Substitutions in a minibinder for the exodeoxyribonuclease 7 small subunit

The starting design is a 94-residue helical minibinder that lays its third and fourth helices against the exodeoxyribonuclease 7 small subunit from Bacteria division WOR-3. All structures and outcomes here are computed rather than measured, reflecting how a structure prediction model rates each variant's interface.

Target: MMKKTDRPDAPVDFEAALAELEGIVKQLEGGKPGLDESLRLFERGVELARKCKERLDAAELRVAKLVKDRDDLFREEPAADEE

Starting design: SDSLEEKARKARERLDSIEASGEDGSEELREALSELIDVIDEIGEESDDEPLSELFEIASSFLRRPETVNKKLLIIVIRFFILAISFIRRRRRQ

Predicted complex (target, then binder):
Amino acid sequence: MMKKTDRPDAPVDFEAALAELEGIVKQLEGGKPGLDESLRLFERGVELARKCKERLDAAELRVAKLVKDRDDLFREEPAADEE
Amino acid sequence: SDSLEEKARKARERLDSIEASGEDGSEELREALSELIDVIDEIGEESDDEPLSELFEIASSFLRRPETVNKKLLIIVIRFFILAISFIRRRRRQ
Repeated sequence: MMKKTDRPDAPVDFEAALAELEGIVKQLEGGKPGLDESLRLFERGVELARKCKERLDAAELRVAKLVKDRDDLFREEPAADEE
Repeated sequence: SDSLEEKARKARERLDSIEASGEDGSEELREALSELIDVIDEIGEESDDEPLSELFEIASSFLRRPETVNKKLLIIVIRFFILAISFIRRRRRQ
């Protein structure tokens, strides 16, 4: 019997950051911004990517905690780790 | 020998192919991202640019997480990296 996770908390913030990043990409692809504005858009794009990473880190930390608690009970189903 | 322009073009061709096929292209997207990380690493050796160093770390982190990184994020990040490479090349021509 598997655990159910039906709380989609992260998708709202994550999706908003991703949509803003996509908008920056479209603006830069259009070639309209000048040099200074393009630099600011790149800097903001890096910050948005960083936010996405932080959200994934937080979600993975929660999952790792749950897996560790399960592993303390059972030690099966390693995710295809190979060195 | 090989130009940065050719590597960026190759990454764009991979991206276009993945979108056209309609298949689950997460392995192909990861390969494209890996090639772009190599390009960013080469550029970083030639110029001392803090935002590139941070992009390299973020992209490497995404590459190590095959289950949690969604396809849309990978596509947008790859497009962003191609633009970064193009931008740096323009600055170097001056």

The binder's third helix follows the target from Val46 to Leu56, and the loop after it reaches target Asp57 and Glu60. The fourth helix covers a largely hydrophobic strip that includes target Leu18, Val25 and Phe42. Each trial alters the parent, the best design so far. Residues belong to the binder unless marked as the target's.

Trial 1. Lys72, in the fourth helix, rests on target Leu18. What does leucine in place of Lys72 do?

Prediction: Modelled affinity falls sharply, and the parent stays. Leu72 only grazes target Leu18. With acidic target Glu22 nearby, the site probably suits a polar side chain better than a hydrocarbon.

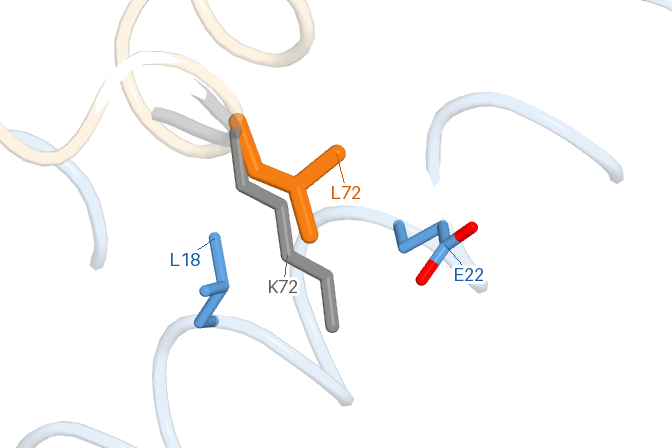
Leucine (orange) in place of Lys72 (gray), with target Leu18 and Glu22 in blue. Throughout, dashed lines are the polar contacts of just the one model drawn; the text counts only contacts that most of the models share.

Trial 2. Ser61, in the third helix, lies against target Lys53. How does glutamine in its place fare?

Prediction: The substitution is computed to be unfavorable. Gln61 meets the same lysine, so the contacts do not explain the loss.

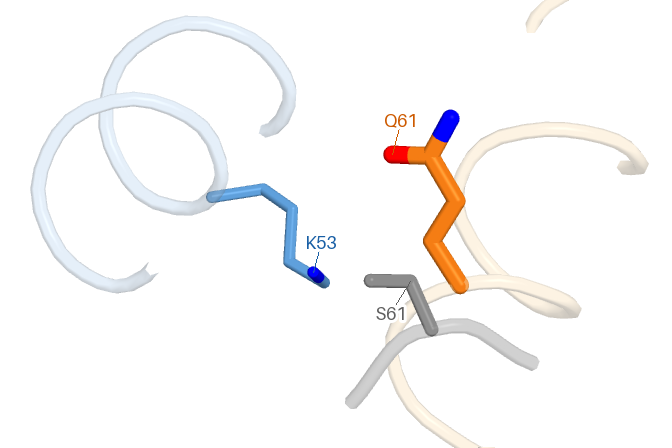
Glutamine in place of Ser61, beside target Lys53.

Trial 3. Loop residue Asn70 brushes target Phe14 and Leu18. Does serine in its place matter?

Prediction: Computed affinity is about level, and the parent stays. Ser70 has no stable target contact; elsewhere, Pro51 gains target Glu43 and Leu73 loses target Leu18. The asparagine seems to contribute little.

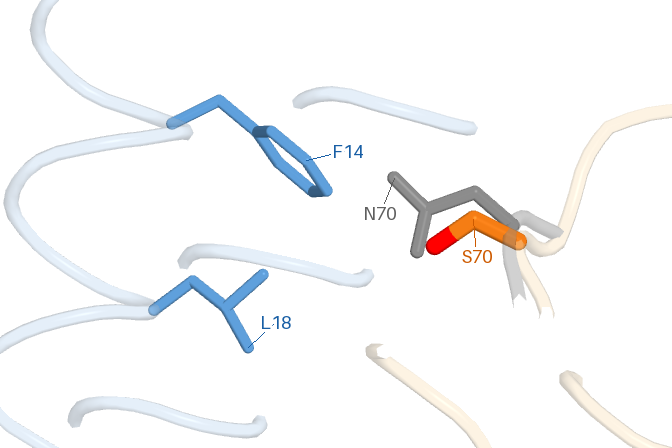
Serine in place of Asn70, with target Phe14 and Leu18.

Trial 4. Glu54, in the third helix, touches target Val46 and forms a salt bridge with target Arg50. What follows from lysine in its place?

Prediction: Binding is predicted to weaken. The bridge disappears, Lys54 scarcely reaches target Val46, and Arg65 loses its packing against target Glu60. Putting a positive charge near the target's arginine is a likely cause.

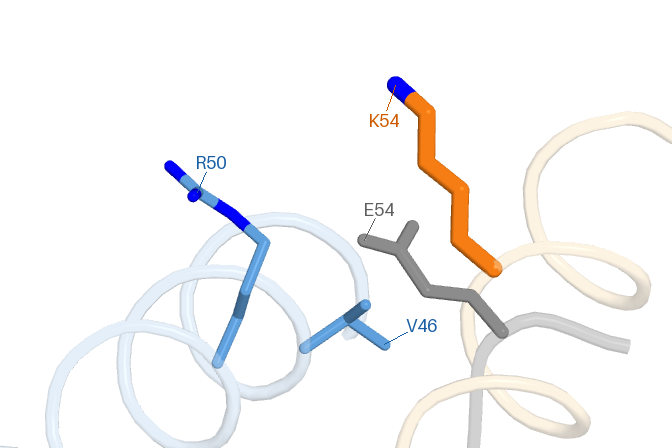
Lysine in place of Glu54, with target Val46 and Arg50.

Trial 5. Val77, in the fourth helix, makes no lasting contact with the target. What about methionine in its place?

Prediction: Predicted affinity rises, and this variant becomes the parent. Met77 reaches target Ala49, suggesting that the longer, flexible side chain fills hydrophobic space beyond valine's reach.

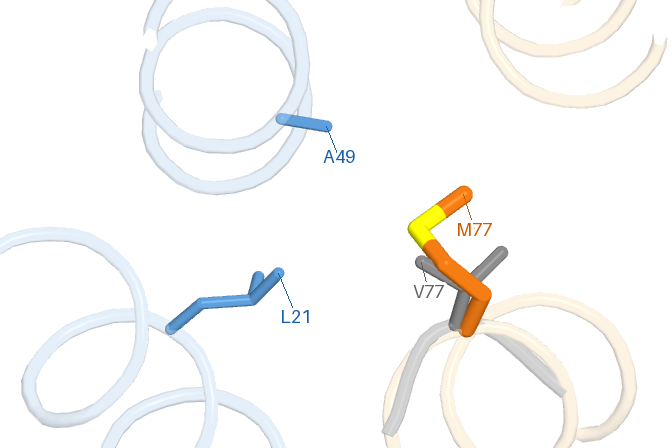
Methionine in place of Val77, with target Leu21 and Ala49.

Trial 6. Third-helix Pro51 skims target Glu43 and Val46. In the fourth helix, Leu73 contacts target Leu18 and Cys52, and Phe87 contacts target Leu35, Ser38 and Leu39. What happens with valine in place of Pro51, isoleucine in place of Leu73 and tyrosine in place of Phe87?

Prediction: The set is predicted to be tolerated, without gain, and is not kept. Val51 meets target Phe42, Ile73 target Phe14, and Tyr87 target Leu39 and Phe42. Met77 gains target Leu21 while Lys72 loses target Leu18. These exchanges may roughly cancel.

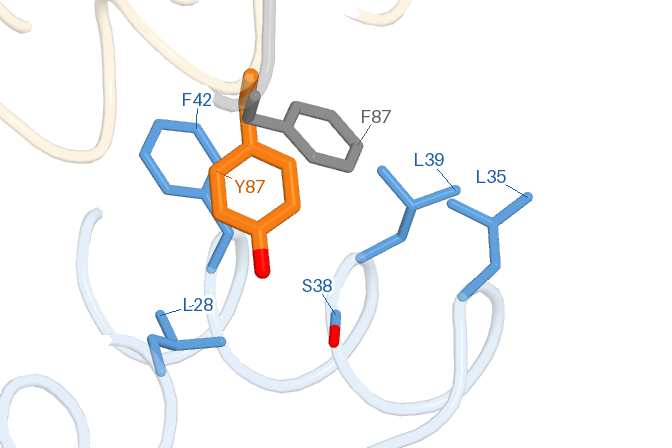
Tyrosine in place of Phe87, with target Leu35, Ser38, Leu39 and Phe42.

Trial 7. Loop residue Arg65 forms salt bridges with target Asp57 and Glu60. In the fourth helix, Arg79 bridges to target Glu22 and Glu29 and touches target Val25, while Leu83 covers target Val25, Leu28 and Glu29. How does the design fare with alanine in place of both arginines and methionine in place of Leu83?

Prediction: It is far less likely to bind, by the model. The alanines hardly reach the target, and Met83 keeps target Leu28 and Glu29. The lost salt bridges are the likeliest cause, though no substitution is tested alone here.

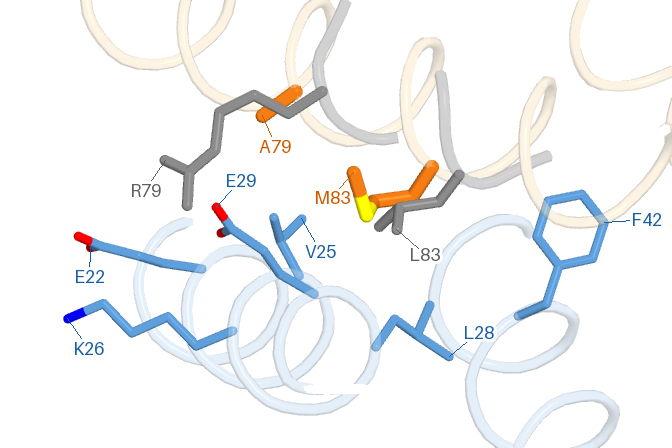
Methionine in place of Leu83 and alanine in place of Arg79, with target Glu22, Val25, Leu28 and Glu29.

Trial 8. Arg65 and Arg79 pair with those same target acids, and Met77 rests on target Ala49. What comes of glutamine in place of Arg65, leucine in place of Met77 and asparagine in place of Arg79?

Prediction: The combination is predicted to be severely damaging. The model cannot place the binder reliably, so no new contacts can be read. Neutral amides may be poor stand-ins for the arginines, but Leu77 could also contribute.

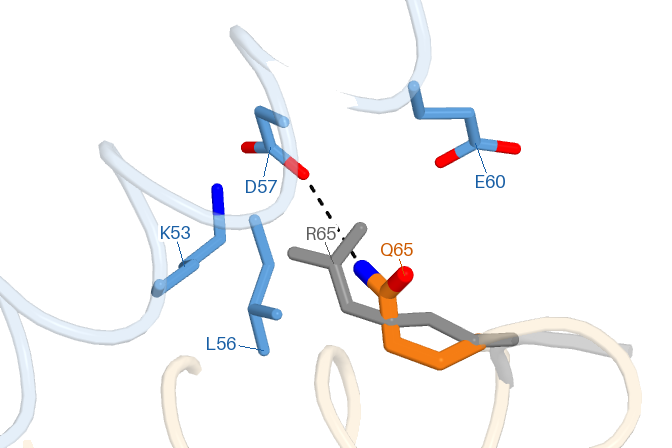
Glutamine in place of Arg65, with target Lys53, Leu56, Asp57 and Glu60.

Trial 9. Arg79 lies over target Val25 and pairs with target Glu22 and Glu29. What does glutamine in its place do alone?

Prediction: Computed affinity falls. Gln79 keeps target Val25 but forms neither salt bridge, which suggests that the charge matters.

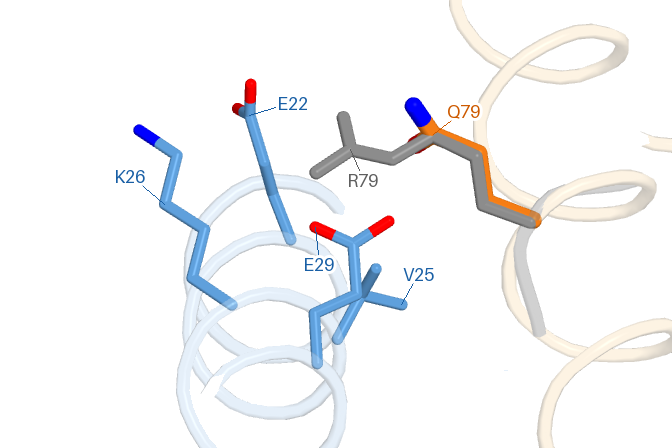
Glutamine in place of Arg79, with target Glu22, Val25 and Glu29.

Trial 10. Loop residue Pro66 has no regular partner on the target. What is the effect of alanine in its place?

Prediction: The substitution is computed to be neutral and is not kept. Ala66 also stays clear of the target. Met77 gains target Leu21 and Cys52, Ile88 gains target Phe42, and Lys72 loses target Leu18. The loop apparently does not need proline's rigidity.

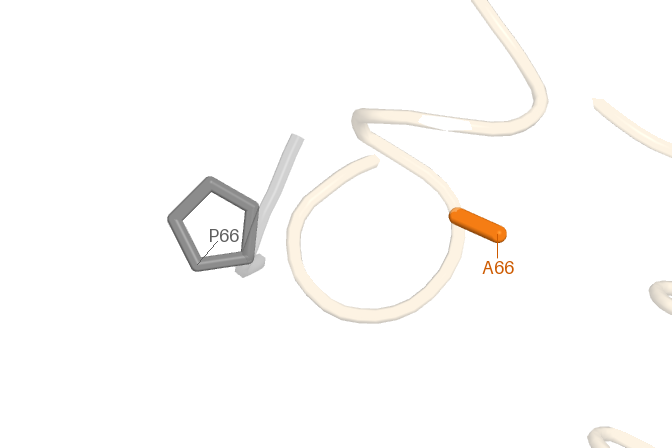
Alanine in place of Pro66, with the old binder laid onto the new pose and no target residue close enough to draw.

Trial 11. In the third helix, Leu55 grazes target Val46, and Ile58 sits against target Ala49, Arg50 and Lys53. Arg65 bridges to target Asp57 and Glu60. What about serine in place of Leu55, with leucine in place of both Ile58 and Arg65?

Prediction: Together they are predicted to weaken binding. Ser55 brushes target Phe42 and Val46, Leu58 meets target Val46, Ala49 and Arg50, and Leu65 trades the bridges for packing against target Lys53 and Leu56. Glu54 loses target Val46, and Phe62 loses target Leu56. Lost charge pairing and disturbed packing could both contribute.

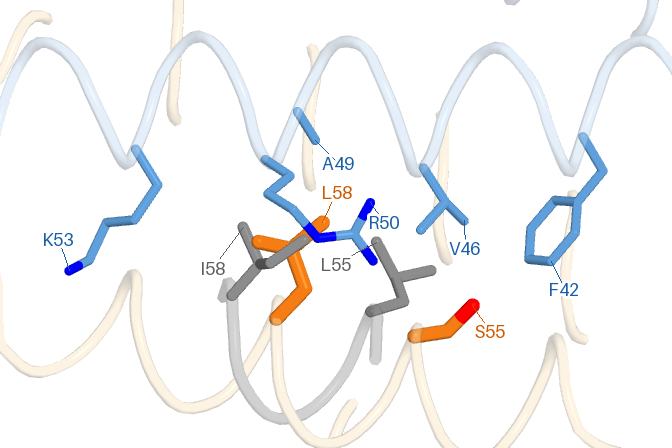
Leucine in place of Ile58 and serine in place of Leu55, with target Phe42, Val46, Ala49, Arg50 and Lys53.

Trial 12. Phe87 lies against target Leu35, Ser38 and Leu39. How does leucine in its place fare?

Prediction: The substitution is predicted to be advantageous and joins Met77 in the parent. Leu87 contacts target Ser38 and Phe42, while Arg90 and Gln94 gain target Leu35, and Arg91 gains target Leu39. The smaller side chain may let the end of the helix settle closer.

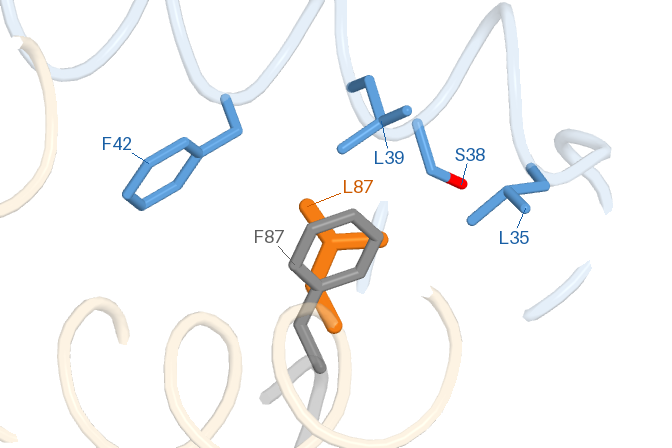
Leucine in place of Phe87, with target Leu35, Ser38, Leu39 and Phe42.

Trial 13. Lys72 still rests on target Leu18. What does asparagine in its place do?

Prediction: Modelled affinity hardly moves, and the parent stays. Asn72 only grazes target Leu18, as Leu72 did, so leucine's penalty probably owes more to its nonpolar character than to that looser contact.

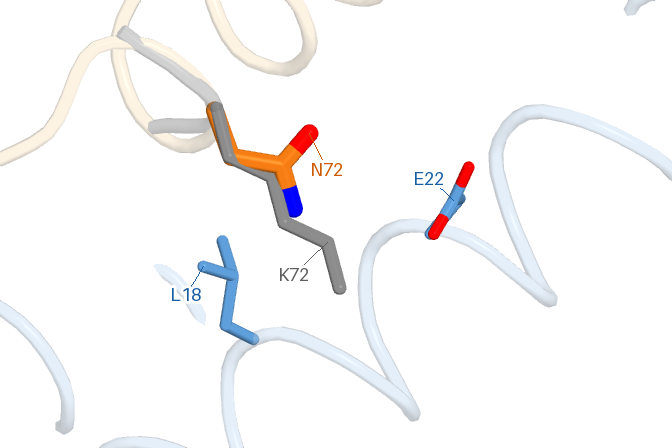
Asparagine in place of Lys72, with target Leu18 and Glu22.

Trial 14. Glu54 touches target Val46 and pairs with target Arg50. What happens with glycine in its place?

Prediction: The variant is less likely to bind, by the model. Gly54 loses both contacts. Since glycine and lysine are both unfavorable, the bridge itself appears useful, although glycine may also loosen the helix.

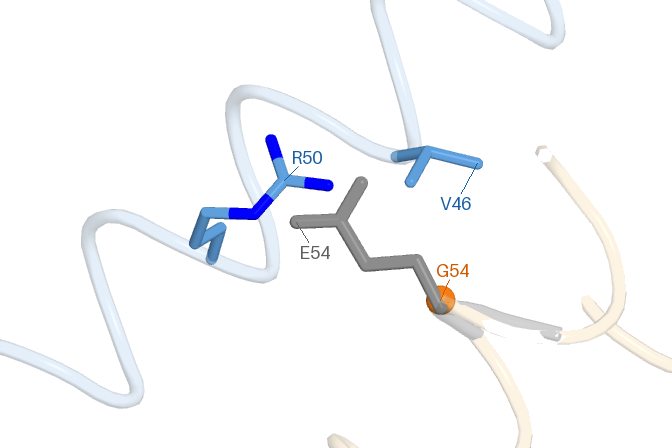
Glycine in place of Glu54, with target Val46 and Arg50.

Trial 15. Leu83 covers target Val25, Leu28 and Glu29. What follows from asparagine in its place?

Prediction: It is predicted to be tolerated, leaving the parent unchanged. Asn83 keeps target Leu28 and Glu29, and Phe80 gains target Leu28, perhaps offsetting the loss of target Val25.

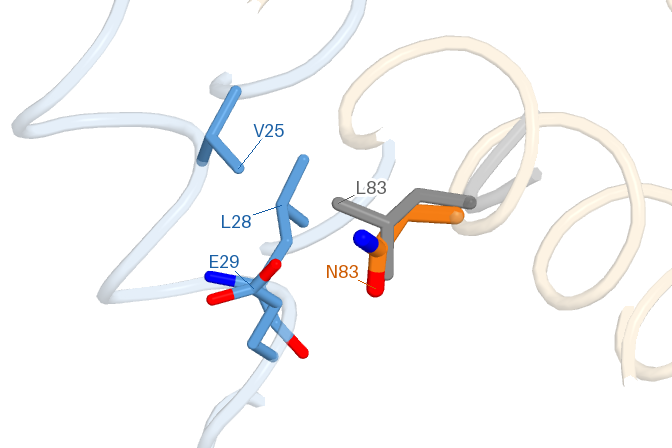
Asparagine in place of Leu83, with target Val25, Leu28 and Glu29.

Trial 16. Against the same target patch, how does isoleucine in place of Leu83 compare?

Prediction: Expected affinity is about the same, so the parent stays. Ile83 preserves leucine's contacts, and the site seems indifferent to where the side chain branches.

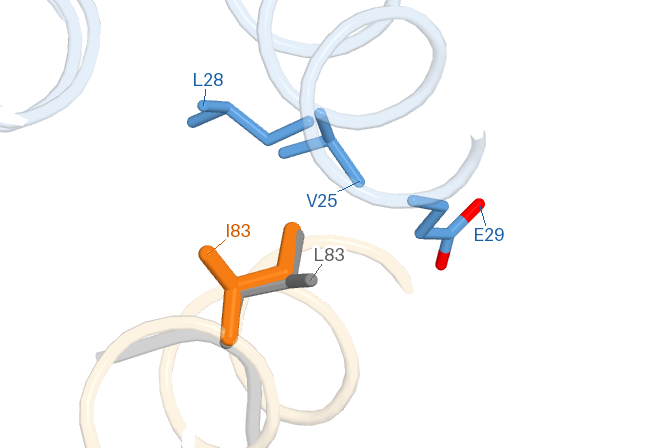
Isoleucine in place of Leu83, with target Val25, Leu28 and Glu29.

Trial 17. Lys72 touches target Leu18, Leu83 touches target Val25, Leu28 and Glu29, and Ser86, in the same helix, has no stable target contact. What comes of arginine in place of both Lys72 and Ser86, with glutamine in place of Leu83?

Prediction: The set is computed to be favorable and is kept. Arg72 retains target Leu18 and adds salt bridges to target Glu15 and Glu22. Gln83 contacts target Leu28 and Glu29, Phe80 gains target Leu28, and Arg86 finds no steady partner. The new bridges are a plausible explanation, but no variant isolates them.

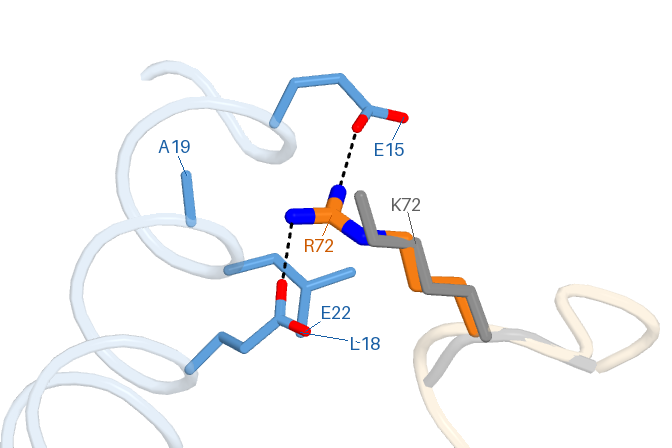
Arginine in place of Lys72, with target Glu15, Leu18, Ala19 and Glu22.

The best design overall carries Arg72, Met77, Gln83, Arg86 and Leu87. Its interface is confidently modelled, and it is predicted to be far more likely to bind than the starting design.

Final design: SDSLEEKARKARERLDSIEASGEDGSEELREALSELIDVIDEIGEESDDEPLSELFEIASSFLRRPETVNKRLLIIMIRFFIQAIRLIRRRRRQ

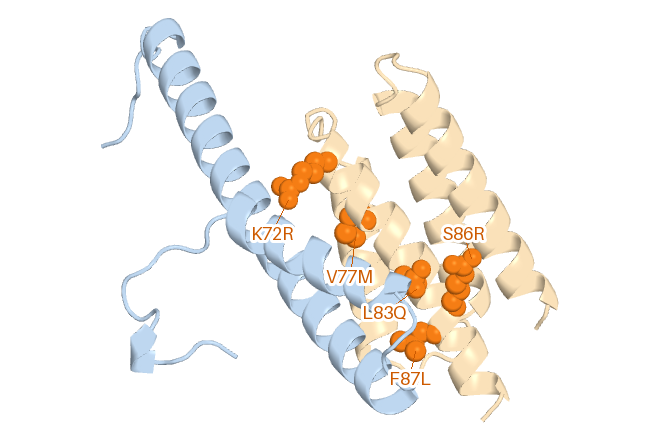
The final complex, with the target pale blue, the binder pale orange and the side chains that differ from the start as orange spheres.

For this target, the predictions favor a hydrophobic center edged with complementary charges. Ile58, Phe62, Leu73, Ile76 and Phe80 supply much of the packing, with Phe80 spanning target Val25 and Phe42, although positions 62, 76 and 80 are never varied. Leucine is favored over phenylalanine at 87. Methionine is favored over valine at 77, even though its contact with target Ala49 does not persist in the final model.

At the edges, the predictions favor glutamate at 54 facing target Arg50, and arginine at 79 facing target Glu22 and Glu29. Arginines at 65 and 72 also appear to suit their acidic partners, on evidence from combined substitutions. Positions 66 and 70 tolerate the small residues tried, and 83 accepts polar or hydrophobic side chains. The changes to avoid, by the model, are leucine at 72, glutamine at 61 and the removal of salt bridges, especially those of Arg65 and Arg79 together.